Reading a nanobody interface on Devosia chlorophyllide reductase

The surface this nanobody covers on chlorophyllide reductase from Devosia is made of helices and neighbouring loops, with nonpolar side chains lying among charged ones. All structures here are models, and the effects on binding are computed estimates that no experiment has tested.

Target, possibly one domain of the protein: MSPALKPVLFAALLSLTPTLAVAQTASSTDTGMISIAQVFELAERADGDRGARMAVTAYLAALGETTRALLQQAEARGISPVRCNTDISLTKHSVLEALHAAAPDSARWSNTPATPIIVADMFDRAGCL

Starting nanobody: QVQLVESGGGLVQAGGSLRLSCAASRRDDFFYYTAWFRQAPGKEREFVAKIRFTGRSTTYGDSVKGRFTISRDNAEYLVYLQMDSLKPEDTAVYYCAASKLYSTSDSTSAFEYWGQGTQVTVSS

This is the structural model for those sequences.
């Protein structure tokens, strides 16, 4: 009497159920750029999540440092695309303020690139022409 | 493909006002600058005004400074040109233009995207 193996195997091994609901994580834009939604999510999580805090800090530091380094090289060669009244700078606060101002409609956050907005805000606040 | 569409042109008496609007078709790109140019018959295209996407930096051509105001509505993704104290010499086709480049130039070569233009006629 060995008929039991077939029904047990058929019932027990069907993991055809979809994976459980995935925690919603902000995605990059359709072109693979860091989205406004990703920056807001990281900033929101940063107080309680060391990984998120390190990620947003590294992103903003790299943005500011790279922009400043490129401008310094361009100025030294007389080819700077802009002329500024003060040094460029950014803070977490100025970044979030700029992103909210540029895209007040949250429906657009997941497919709007954050980096170009932050760079333009740095130039605007520094009085670049 | 990005397209710019102007609206609000027409016929107006000298001393009157018009407001032009510029709308972009949607992609997830954004423009650092949006500008207005104008072209009167037999003349080259003339810079009128430009605005940075933040709304905080504006530049005007000398002939319109103090009479024209460029502004934007980021929630609706529109750029406006308010034209006050209109003169017959303001008669032209007005073009919306936009750029994804960091450029301080006011020349037409600084702008990659252009609308079809809208006619503004100011009668005396």
């Amino acid at each position: 009497m060995s008929p039991a193996l077939k029904p047990v195997l058929f019932a027990a091994l069907l993991s055809l159920t979809p994976t459980l609901a995935v925690a919603q994580t902000a995605s990059s834009t359709d072109t693979g750029m860091i989205s406004i939604a990703q920056v807001f999510e990281l900033a929101e999580r940063a107080d309680g999540d060391r990984g998120a805090r390190m990620a947003v800090t590294a992103y903003l530091a790299a943005l500011g440092e790279t922009t400043r380094a490129l401008l310094q090289q361009a100025e030294a060669r007389g080819i700077s695309p802009v002329r500024c009244n003060t040094d460029i700078s950014l803070t977490k606060h100025s970044v979030l303020e700029a992103l909210h101002a540029a895209a007040p409609d949250s429906a657009r956050w997941s497919n709007t690139p954050a980096t170009p907005i932050i760079v333009a805000d740095m130039f605007d606040r520094a009085g670049c022409l | 493909q990005v397209q710019l569409v102007e609206s609000g042109g027409g016929l107006v008496q000298a001393g009157g006002s018009l407001r032009l609007s510029c709308a972009a078709s949607r992609r997830d790109d954004f423009f650092y600058y949006t500008a207005w140019f104008r072209q009167a018959p037999g003349k080259e295209r003339e810079f009128v005004a430009k605005i940075r996407f933040t709304g905080r930096s504006t530049t005007y051509g000398d002939s319109v400074k103090g009479r024209f105001t460029i502004s934007r509505d980021n929630a609706e993704y529109l750029v406006y040109l308010q034209m006050d104290s209109l003169k017959p010499e303001d008669t032209a086709v007005y073009y919306c233009a936009a750029s994804k480049l960091y450029s301080t130039s006011d020349s037409t070569s600084a702008f990659e995207y252009w609308g079809q233009g809208t006619q503004v006629t100011v009668s005396s």

Numbering runs sequentially along each chain, without an antibody scheme. Each trial makes one replacement in the parent, the best design so far, and is compared with it. A replacement is carried forward only where stated.

Trial 1. What does E112D, in the binder's CDR3, do?

Result: Predicted binding is essentially unchanged. Neither acidic side chain makes steady contact with the target, so shortening it probably matters little.

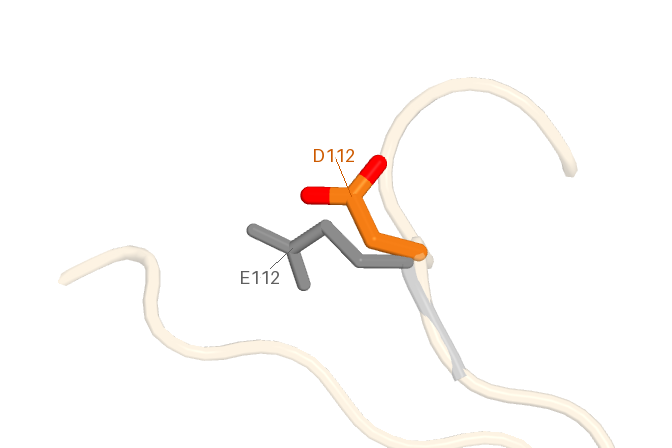
E112D, with the old binder laid onto the new pose and no target residue near enough to draw; close-ups show old side chains in gray, new ones in orange and target residues in blue. Here and below, any dashes link polar atoms that lie close in one sampled model; only those that persist from model to model count as bonds in the text.

Trial 2. How does T54R, in CDR2, fare?

Result: The variant is a poorer predicted binder. Binder T54 hydrogen-bonds to and rests against target D124. Arginine might seem a natural partner for that acid, but the variant yields no reliable pose. The long side chain may not fit here.

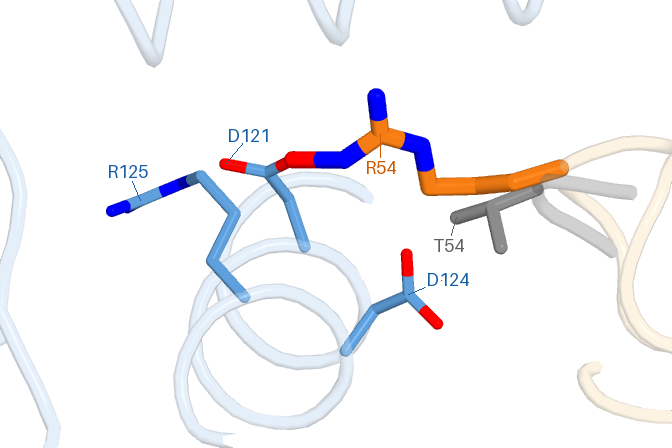
T54R with target D121, D124 and R125.

Trial 3. What follows from Y102K, in CDR3?

Result: Predicted affinity is lower. The parent's tyrosine lies against target F123, whereas the lysine variant cannot be placed with confidence. A flexible, charged side chain is plausibly a poor substitute for a ring on this nonpolar patch.

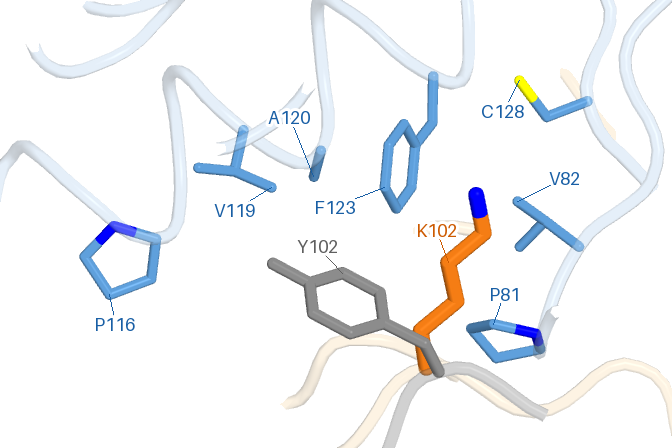
Y102K laid onto the parent's pose, with target residues including P116, V119, A120 and F123.

Trial 4. What is the effect of S57A, in CDR2?

Result: Predicted binding stays about the same. Serine only grazes target D124, and alanine has no steady contact. Binder R56 also loses its salt bridge to D124, at no evident cost.

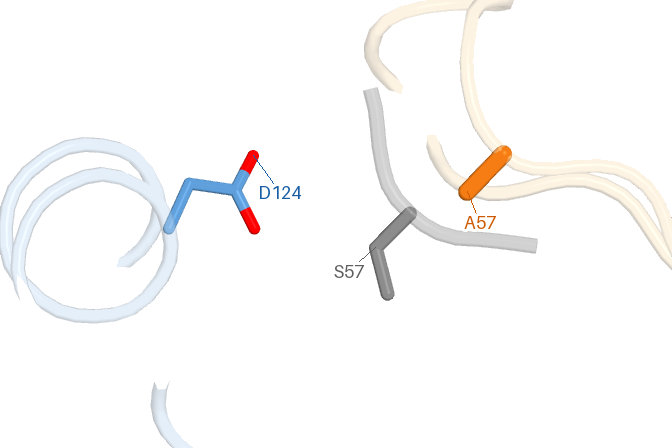
S57A with target D124.

Trial 5. How does T104K, in CDR3, compare?

Result: Predicted binding is reduced. Threonine sits against target L129, and with lysine the model finds no dependable pose. Added length and charge may be unwelcome beside this leucine.

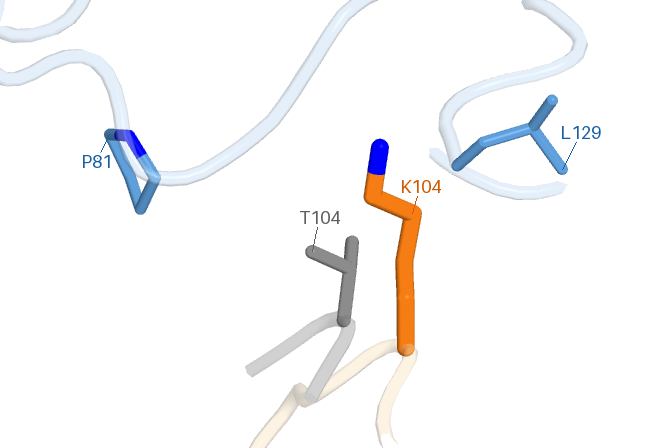
T104K with target P81 and L129.

Trial 6. What happens with R52M, in CDR2?

Result: Predicted binding is greatly improved, and this variant becomes the parent. Arginine forms a salt bridge with target D124 and a hydrogen bond to the backbone of target C128. Methionine gives these up and lies against target A120 and D124.

The pose shifts as well. Binder S57 now hydrogen-bonds to target D124, the backbone of binder R27 bonds to target R108, and binder F30 reaches target A102, while binder R56 stops packing against D124. A flexible, uncharged side chain seems to let the surfaces settle together better. Burying charges costs their contact with water, which a salt bridge does not always repay.

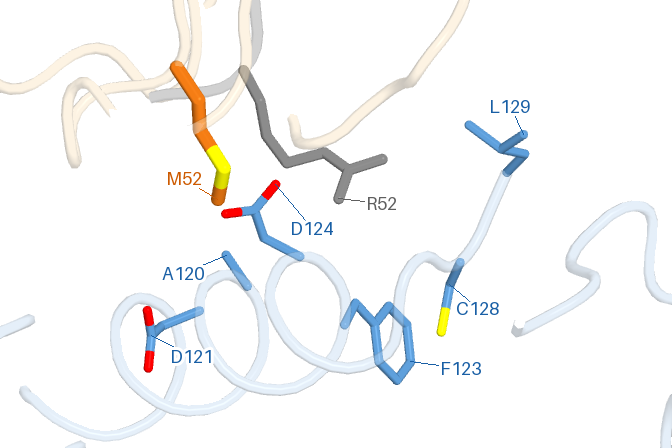
R52M with target A120, D121, F123, D124, C128 and L129.

Trial 7. What comes of A110G, in CDR3?

Result: Predicted affinity hardly moves. Neither residue is in steady contact with the target. Binder Y77 loses its packing against target R108 without an apparent penalty.

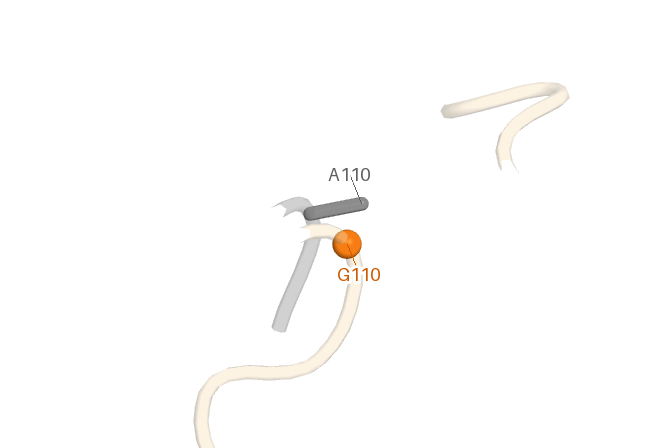
A110G, with no target residue near enough to draw.

Trial 8. What does R27K, in CDR1, do?

Result: Predicted binding is effectively unchanged. Both residues hydrogen-bond to target R108 through their backbone, which the replacement leaves intact.

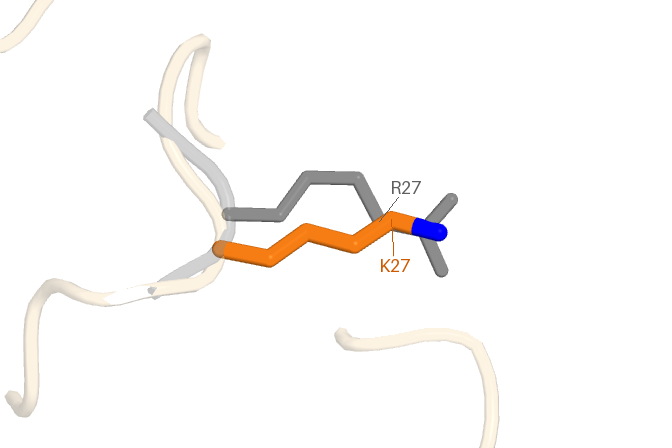
R27K, with no target residue near enough to draw.

Trial 9. And R27F, at the same position?

Result: This is about as good a predicted binder as the parent. The backbone bond to target R108 survives even when a ring replaces the charge, suggesting that this side chain contributes little.

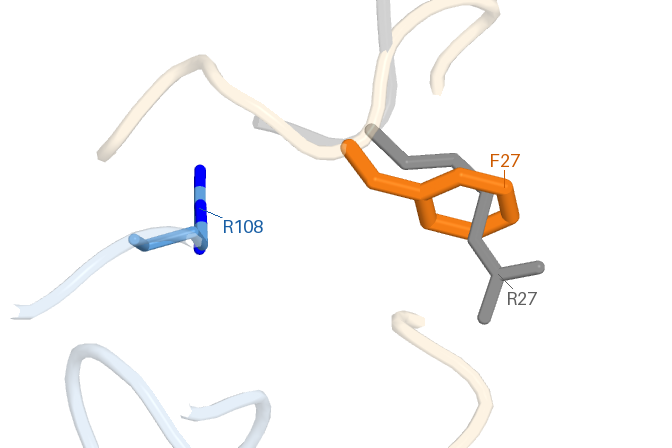
R27F with target R108.

Trial 10. How does T54S, in CDR2, fare?

Result: Predicted affinity is much the same. In this parent, threonine only brushes target A101, D121 and D124, and serine does likewise. The backbone bond from binder R27 to target R108 disappears, so it looks dispensable too.

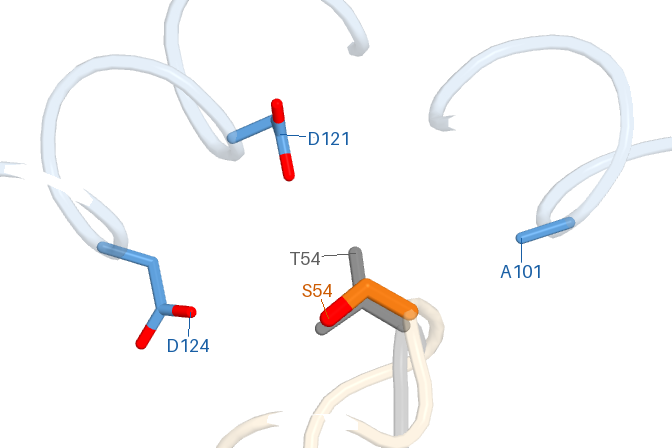
T54S with target A101, D121 and D124.

Trial 11. What follows from F30N, in CDR1?

Result: Predicted binding holds roughly level. Phenylalanine rests on target A102 and I117, while asparagine merely skims target T112. Elsewhere, binder Y33 gains a hydrogen bond to target D124 and binder Y102 meets target V119, but binder T104 leaves target L129. These gains and losses may cancel.

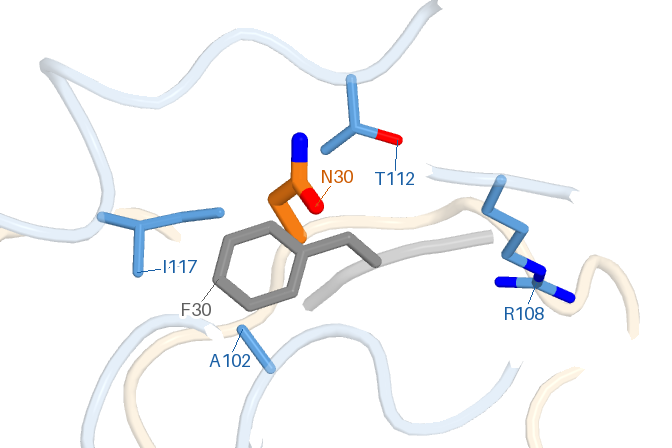
F30N with target A102, R108, T112 and I117.

Trial 12. What is the effect of T104S, in CDR3?

Result: Predicted affinity is higher, and the replacement joins R52M in the parent. Threonine packs against target L129. Serine instead hydrogen-bonds to the backbone of target C128 through both its hydroxyl and its own backbone. Removing a methyl group may let the loop approach closely enough for these bonds. Binder Y33 also bonds to and packs against target D124, although binder F30 leaves target I117 and binder R27 nears the like charge of target R108.

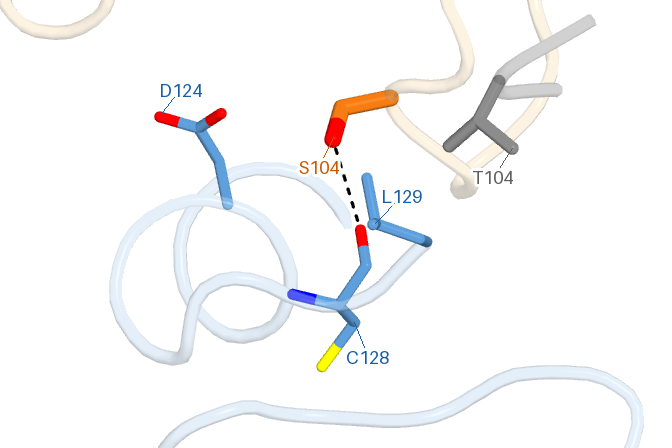
T104S with target D124, C128 and L129.

Trial 13. How does F53L, in CDR2, compare?

Result: The variant is a better predicted binder and becomes the parent. Phenylalanine touches target A98, A101, A102 and I117, and leucine retains only A102. That loss alone does not explain the gain, but the smaller side chain may help its neighbours settle. Binder F30 moves from target A102 to T112, binder Y32 meets target P116, and framework N74 packs against target A102. The close approach of like charges between binder R27 and target R108 also ends.

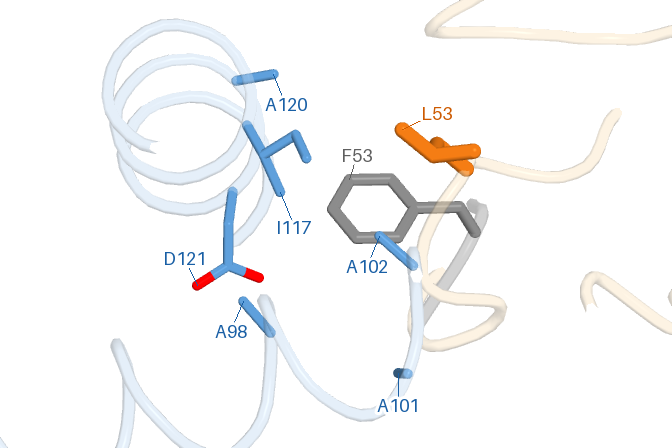
F53L with target A98, A101, A102, I117, A120 and D121.

Trial 14. What happens with Y102T, in CDR3?

Result: Predicted binding is reduced. Tyrosine now spans target P116, V119, A120 and F123. Threonine keeps V119 and A120 but seems too short to cover the whole patch, and a new contact between binder Y32 and target I117 does not make up the difference.

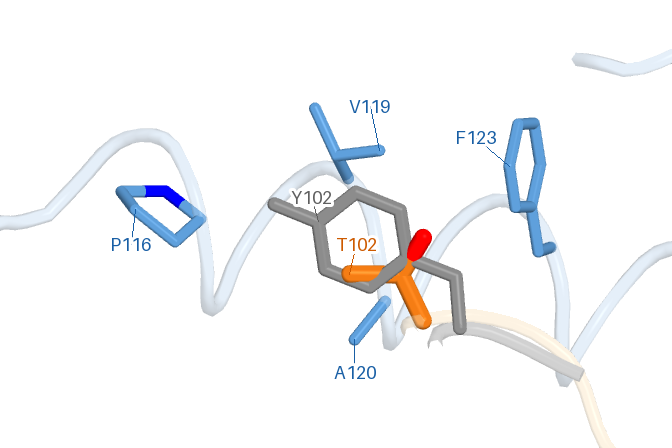
Y102T with target P116, V119, A120 and F123.

Trial 15. And Y102N, at the same position?

Result: Predicted affinity is far lower. Of the tyrosine's partners, asparagine keeps only target A120, and binder Y33 loses its bond to target D124. New contacts, binder F30 with target A103 and binder Y77 with target D105, do not compensate. A small polar amide probably covers this nonpolar surface poorly.

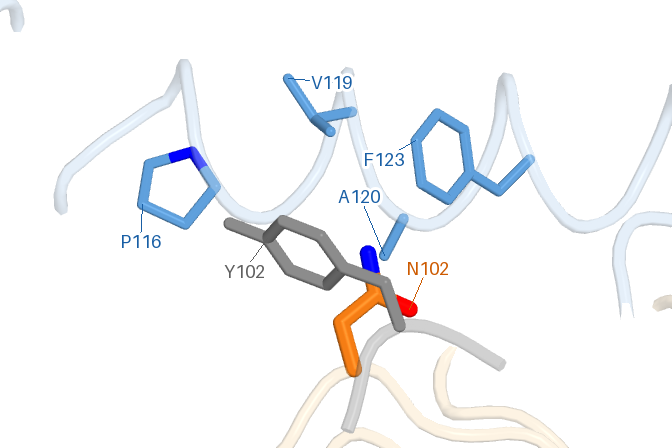
Y102N with target P116, V119, A120 and F123.

Trial 16. What does R26Y, in CDR1, do?

Result: Predicted binding is practically unchanged. Binder R26 lies against target R108 in the starting design, but it has no steady contact in this parent, and neither does tyrosine.

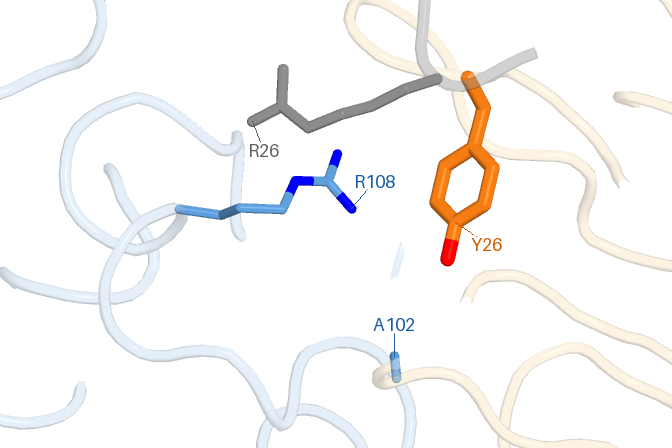
R26Y with target A102 and R108.

Trial 17. What comes of F30R, in CDR1?

Result: Predicted affinity remains similar. Phenylalanine's packing against target T112 and I117 gives way to light contact with target P113 and P116. Binder R56 gains a salt bridge and a hydrogen bond to the backbone at target D124. Either these offset the loss or the ring contributes little.

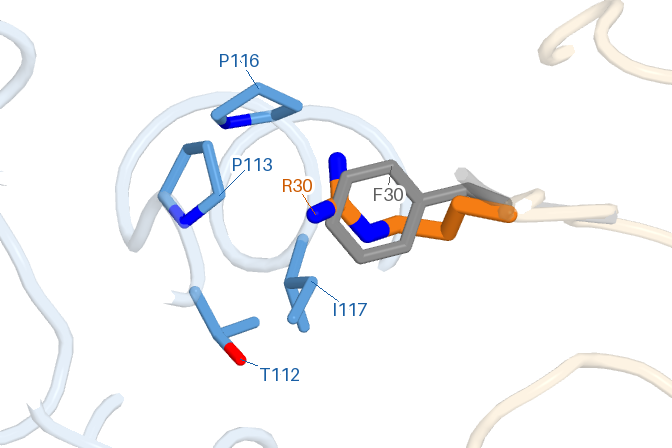
F30R with target T112, P113, P116 and I117.

Trial 18. How does M52L, in CDR2, fare?

Result: This is a poorer predicted binder. Methionine lies along target A120, D121 and D124, while leucine keeps only D124. Binder Y33 loses its bond to D124, and binder Y102 leaves target V119. Gains elsewhere, including a salt bridge from binder R56 to D124, do not restore the balance. Both side chains are nonpolar, so methionine's unbranched reach is the likely advantage.

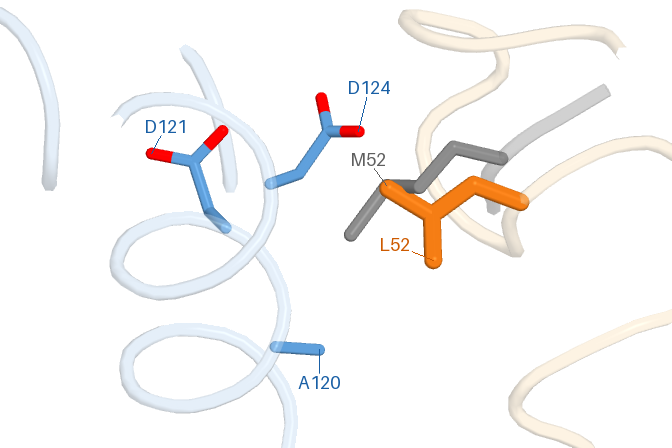
M52L with target A120, D121 and D124.

The best design overall carries R52M, F53L and T104S. Its predicted binding is greatly improved over the start, and its interface is modeled with confidence.

Final nanobody: QVQLVESGGGLVQAGGSLRLSCAASRRDDFFYYTAWFRQAPGKEREFVAKIMLTGRSTTYGDSVKGRFTISRDNAEYLVYLQMDSLKPEDTAVYYCAASKLYSSSDSTSAFEYWGQGTQVTVSS

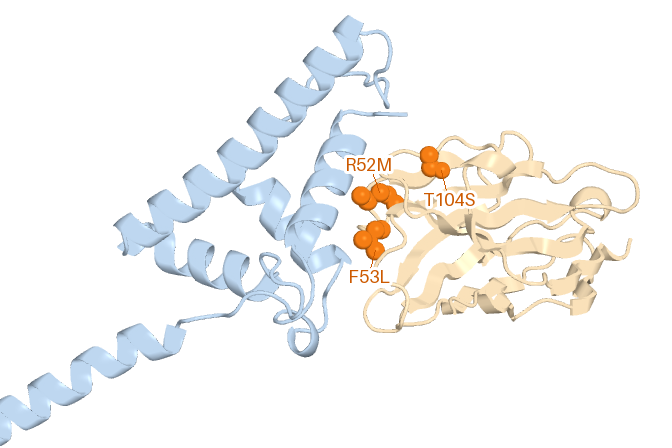
The final complex, with the target pale blue, the binder pale orange and the side chains that differ from the start as orange spheres.

The predictions favor a binder that fits the helical surface from target P116 to D124. Binder position 102 does best with tyrosine, whose ring covers target P116, V119, A120 and F123. Position 52 favors slender, uncharged methionine along target A120, D121 and D124. The acid D124 takes hydrogen bonds from binder Y33 and S57, while salt bridges to it bring no consistent benefit.

At the sides of this patch, the models prefer leucine to phenylalanine at binder position 53, against target A102, and a small serine at binder position 104, near the target's C128 and L129. Binder Y32, N74 and Y77 also make contacts but are never varied. Binder positions 26, 27, 30, 110 and 112 tolerate the replacements tried.

The predictions argue against long, positively charged side chains at binder positions 54, 102 and 104, against small polar ones at 102, and against arginine or branched leucine in place of the methionine at 52.